# Substitutions in a minibinder against a Dermacoccus SseB family protein

The starting design is a 67-residue minibinder that lays a helix and neighbouring strands against an SseB family protein from Dermacoccus. All structures and outcomes here are computed, and none is measured.

Target sequence: MNGAPFNQPATLATLLVTAARDDNDLLTAKVNDQTVIPLFTSHAALSASPLVAGWAKVEGDSAIRFFIRAAQRDMGVTIDDGYVSVPFSVEEVRLIADAYMALRD

Starting design: MKKLKKIRITVIIYREDDEDDFDEEVVELGEEDKNPFTKLFSVLLKLARKKGKGSKLRLIIKLIYEN

Predicted complex (target, then binder):
Amino acid sequence: MNGAPFNQPATLATLLVTAARDDNDLLTAKVNDQTVIPLFTSHAALSASPLVAGWAKVEGDSAIRFFIRAAQRDMGVTIDDGYVSVPFSVEEVRLIADAYMALRD
Amino acid sequence: MKKLKKIRITVIIYREDDEDDFDEEVVELGEEDKNPFTKLFSVLLKLARKKGKGSKLRLIIKLIYEN
Repeated sequence: MNGAPFNQPATLATLLVTAARDDNDLLTAKVNDQTVIPLFTSHAALSASPLVAGWAKVEGDSAIRFFIRAAQRDMGVTIDDGYVSVPFSVEEVRLIADAYMALRD
Repeated sequence: MKKLKKIRITVIIYREDDEDDFDEEVVELGEEDKNPFTKLFSVLLKLARKKGKGSKLRLIIKLIYEN
């Protein structure tokens, strides 16, 4: 269990993503007028969600692929840790994806 | 021509019902970080927990180059 602070590379939080199992698309949800890809950082947060039909576990920075996907579809993202849900607008999703790609090169 | 050294992200989180009630933190992501994305989200979640429900996020991103 990764009880260490989140800023430690070797103790990275695991992001769990609800995956749509029927058509290769991710499960999405509506928050106000914004379609989002809902991501979860704990099994407890994921289990409390009524949206879970199936799920895929994604670790570390591999979760960036969901931000890239969301940017391509003009969708937001939420990250829920069971206590709070951090919403990312479409603009913020694009900024994060671009920053990651710039750093990776 | 310049080589990107790091990305500085200023994370601002504030309450929707009181925009003067905000916290901010700077996160720097460099190529030495094996998991910079997770590092960023750790800071985001920490700040969101401090402000609680009804908070909003704002990001300011700067690219920092060498030479």

Binder P36, F37 and T38 begin the helix around target D61. Further along, F41, L44 and L45 cover a nonpolar target surface that includes F67, I79 and F88, and R49 pairs with target D81. The binder's strands meet target V86, F88 and the helical stretch from L95 to L103. Each mutant is compared with its parent, the best design up to that point.

## 1. F37N

Binder F37 rests against target D61, I64, I96 and Y100, and its backbone hydrogen-bonds to D61. With asparagine, predicted affinity decreases sharply. The model cannot place the mutant reliably, probably because a small polar amide cannot fill the ring's largely hydrophobic site.

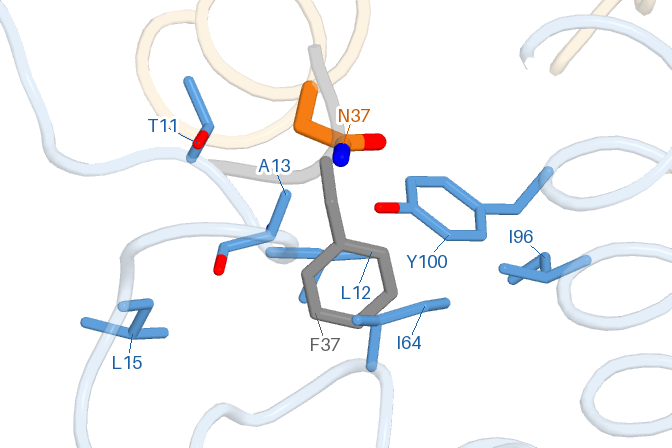
F37N near target I64, I96 and Y100, with the old side chain gray, the new one orange and target residues blue. Each close-up shows one of several predicted models, with close polar atoms joined by dashes; the discussion ignores those that don't recur across predictions.

## 2. P36L

Binder P36 touches target D61 and L103. The leucine mutant is less likely to bind, by the model, and its placement is uncertain. Proline's rigid backbone may help shape the start of the helix.

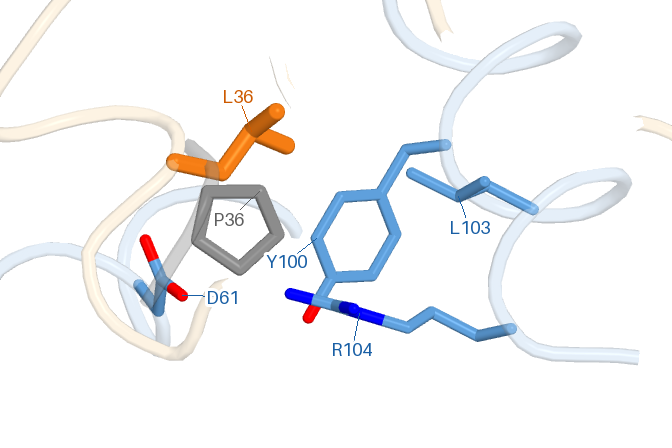
P36L with target D61, Y100, L103 and R104.

## 3. L45R

Binder L45 lies among target F6, I79, D81 and V86. Arginine comes out behind in the prediction. No dependable binding geometry emerges, and burying a charge among mostly nonpolar neighbours is the likely cost.

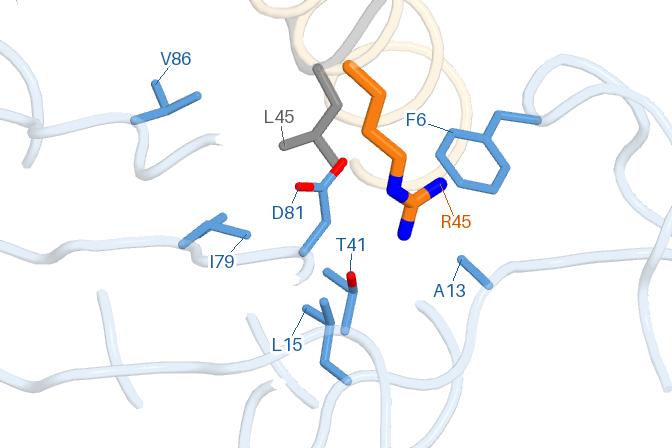
L45R overlaid on the parent's pose, with target F6, I79, D81 and V86.

## 4. E31K and L57R

Binder E31, in a loop, grazes target L103, while L57, on the third strand, contacts target V86 and F88. Predicted affinity increases, and the double mutant becomes the parent.

K31 leans on L103 and hydrogen-bonds to the backbone of target D105. R57 keeps the F88 contact, hydrogen-bonds to the backbone of target P87 and forms a salt bridge with target E92. These polar links plausibly help, but neither substitution can be credited alone.

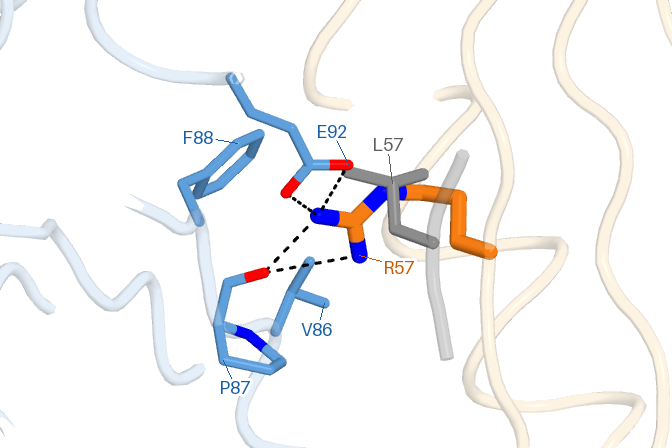
L57R with target V86, P87, F88 and E92.

## 5. L63Y

Binder L63, on the third strand, has no consistent contact with the target. Tyrosine comes out ahead in the prediction and is carried forward. Its longer side chain reaches target A99 and A102, whose small methyl groups probably leave room for a flat ring. Binder N35 and F41 also gain contacts with target D61 and I64, respectively.

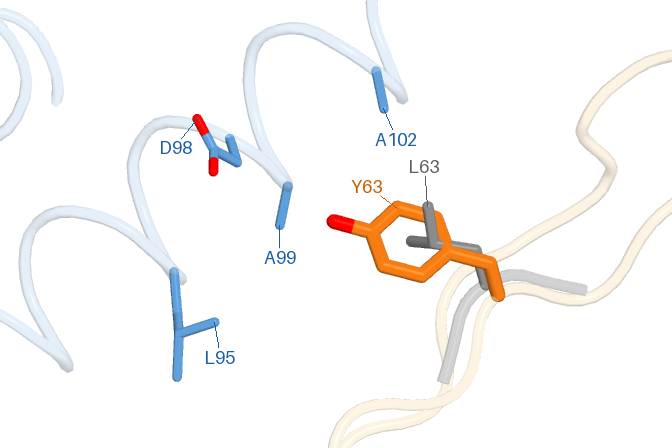
L63Y with target L95, D98, A99 and A102.

## 6. F37K and L59N

Binder F37 contacts target D61, I64, I96, A99 and Y100, and L59, on the third strand, touches target E92. This mutant is far less likely to bind, by the model, which finds no reliable arrangement for it. Losing the ring could explain this, as with F37N, although L59N may contribute.

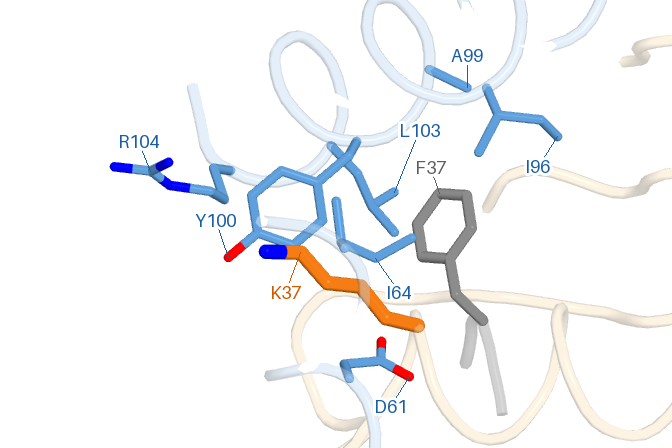
F37K overlaid on the parent's pose, with target D61, I64, I96 and Y100.

## 7. P36L

In the current parent, binder P36 touches only target L103. Predicted affinity again decreases with leucine. L36 reaches target Y100 and R104 and makes a backbone hydrogen bond to D61, but binder N35 loses its contact with target G60 and its bond to the D61 backbone. Proline may therefore matter for positioning the preceding loop.

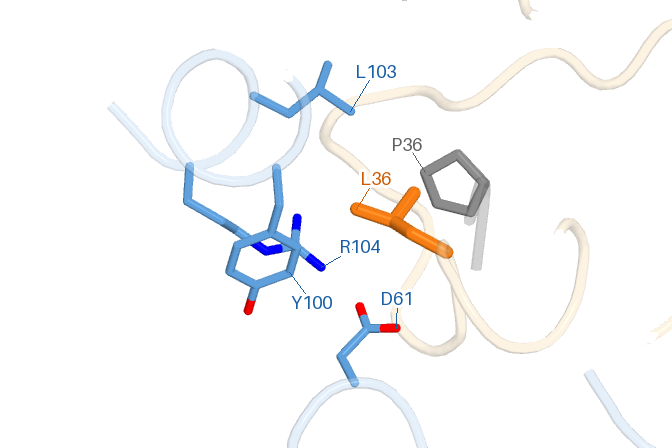
P36L beside target D61, Y100, L103 and R104.

## 8. L29I

Binder L29, on the second strand, only brushes target L103. Isoleucine falls behind in the prediction. It sits more closely on L103, but binder P36 loses that contact and N35 loses its hydrogen bond to target D61. The branched side chain may compete with the start of the helix for space.

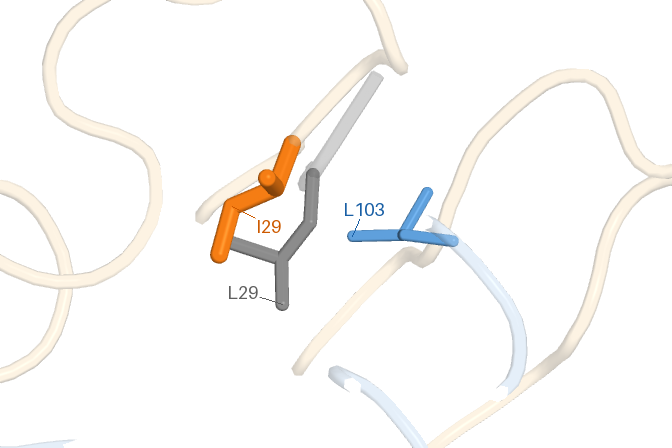
L29I with target L103.

## 9. I7K

Binder I7, on the first strand, covers target A99 and L103. With lysine, the design is less likely to bind, by the model. K7 forms a salt bridge with target D105 and binder I9 takes over the old contacts, but binder L4 leaves target A102 and L103. The charge pair apparently does not repay the disturbed packing.

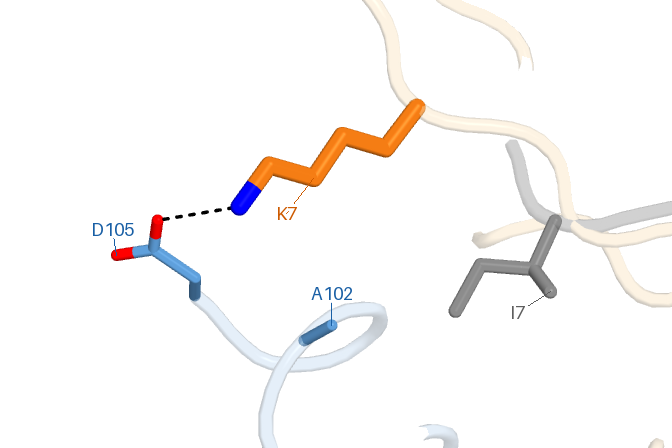
I7K with target A102 and D105, the parent overlaid on the mutant's pose.

## 10. R57Y

Binder R57 hydrogen-bonds to the backbone of target P87 and pairs with target E92. Predicted affinity increases with tyrosine, giving a new parent. Y57 hydrogen-bonds to both partners and lies across target V86, P87, F88 and E92, although binder L59 loses touch with E92. Combining a broad ring with hydrogen bonding seems more useful here than a positive charge.

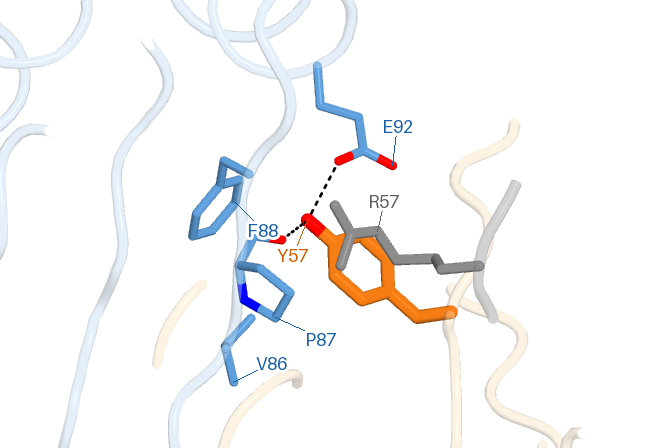
R57Y with target V86, P87, F88 and E92.

## 11. L4I

Binder L4, in the N-terminal loop, touches target A102 and L103. Predicted affinity is essentially unchanged, and the parent stays. I4 retains only A102, suggesting that this position's contact with L103 is dispensable.

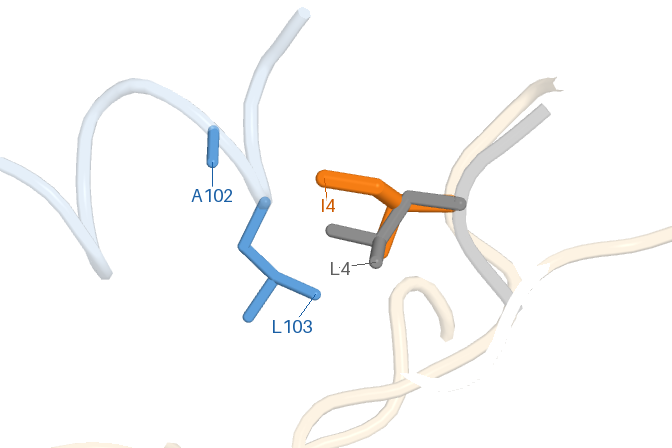
L4I with target A102 and L103.

## 12. T38Y

Binder T38 sits against target A13 and G60 and hydrogen-bonds to the G60 and D61 backbones and the D61 side chain. Tyrosine comes out behind in the prediction. The ring meets target P9, L12 and A13, but those hydrogen bonds vanish, as does binder N35's hold on G60 and D61. Threonine's short reach probably suits this tight polar site.

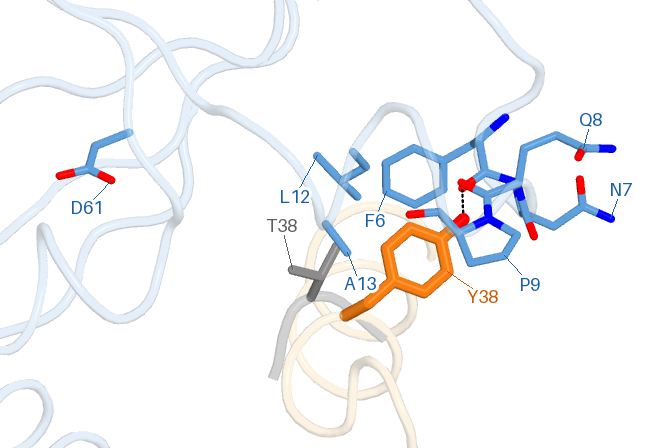
T38Y with target P9, L12, A13 and D61.

## 13. N35E

Binder N35, just before the helix, contacts target G60 and D61 and hydrogen-bonds to the D61 backbone. Predicted affinity decreases steeply with glutamate. E35 lacks that bond and puts a negative charge beside D61, making repulsion a likely cause. Binder F41 and L45 also lose some packing.

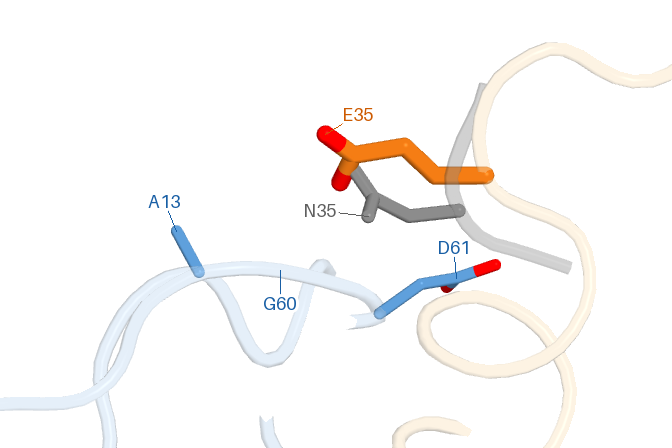
N35E with target A13, G60 and D61.

## 14. Y57W

Binder Y57 spans target V86, P87, F88 and E92, hydrogen-bonding to P87 and E92. The tryptophan mutant is less likely to bind, by the model. W57 touches only V86 and P87 and makes neither bond, which suggests that a bigger ring cannot replace tyrosine's shape and hydroxyl.

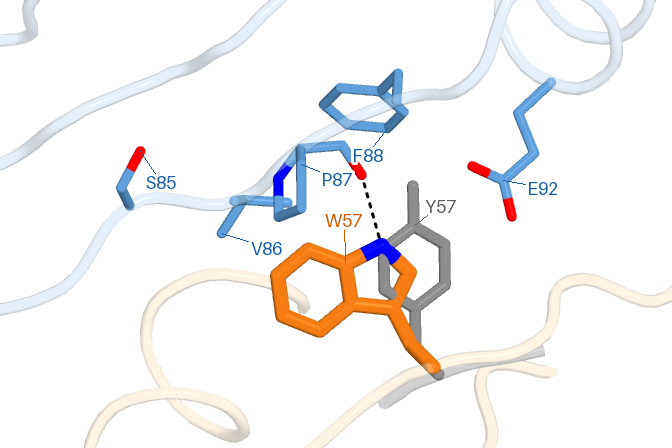
Y57W with target V86, P87, F88 and E92.

## 15. F37L and Y57L

Binder F37 fills the site lined by target I64, I96, A99 and Y100, while Y57 bonds to target P87 and E92. The double mutant trails the parent in the prediction. L37 keeps I64 and Y100 but no longer reaches I96 or A99, and L57 makes no hydrogen bonds. Either loss could be responsible.

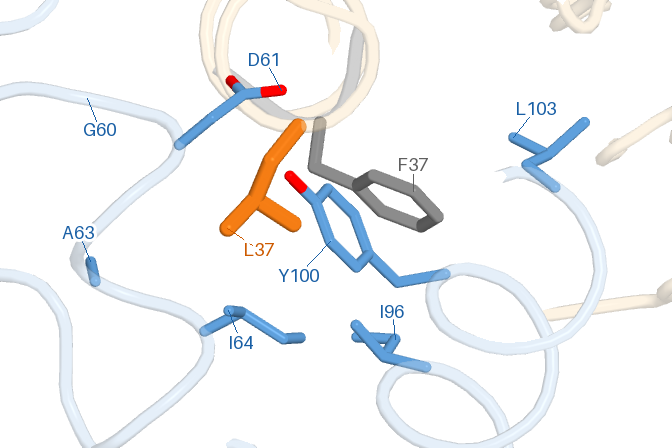
F37L with target D61, A63, I64, I96 and Y100.

## 16. F41R

Binder F41 projects from the helix onto target I64, F67, I79 and F88. Arginine comes out far behind in the prediction. It only skims I79 and a few other target residues, including L12 and L15, and binder N35 loses its bond to target D61. This hydrophobic site probably cannot accommodate the charge.

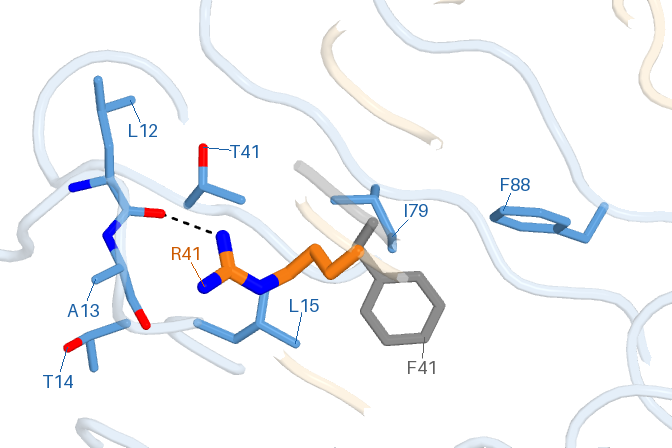
F41R with target L12, L15, T41, I79 and F88.

## 17. K31L

Binder K31 now touches only target L103. Leucine comes out level in the prediction, so lysine stays. L31 makes the same contact, suggesting that either side chain offers enough nonpolar surface and that the charge adds little.

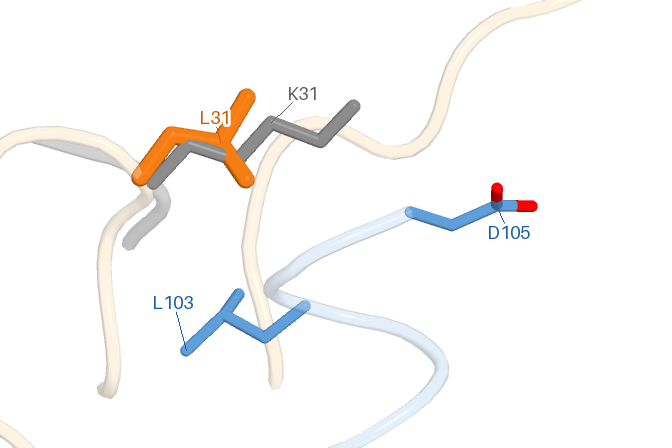
K31L with target L103 and D105.

## 18. S42K

Binder S42, on the helix, hydrogen-bonds to the backbone of target P9 and touches target L12. The lysine mutant is about as likely to bind, by the model, and is not carried forward. K42 keeps the L12 contact without the hydrogen bond, so that bond appears to contribute little.

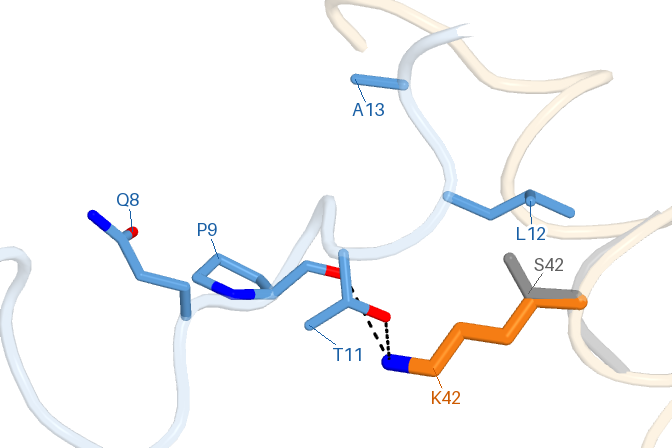
S42K with target P9, L12 and A13.

## The resulting design and what the target favors

The best design carries E31K, L57Y (by way of arginine) and L63Y. It comes out far ahead of the start in the prediction, and its interface is modelled with confidence.

Final sequence: MKKLKKIRITVIIYREDDEDDFDEEVVELGKEDKNPFTKLFSVLLKLARKKGKGSKYRLIIKYIYEN

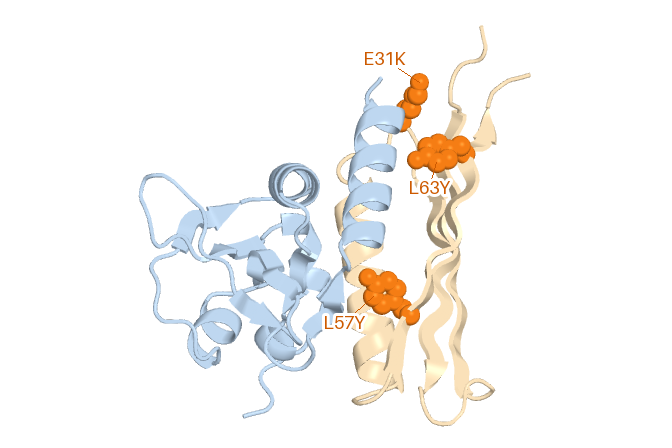
The final complex, with the target pale blue, the binder pale orange and side chains that differ from the start as orange spheres.

The predictions favor a hydrophobic face on the binder helix, with F37 against target I64, I96 and Y100, F41 against target F67, I79 and F88, and L45 against target I79 and V86. Around target G60 and D61, they favor the compact hydrogen-bonding residues N35 and T38, supported by P36. On the binder's strands, they prefer Y57 for packing and hydrogen bonding at target P87 and E92, Y63 over target A99 and A102, and a nonpolar I7. Binder positions 4, 31 and 42 tolerate the alternatives L4I, K31L and S42K.

By the model, a binder should avoid charged or polar side chains on the hydrophobic face, an acid beside target D61, and added bulk that gains peripheral contacts at the expense of the hydrogen bonds at the start of its helix.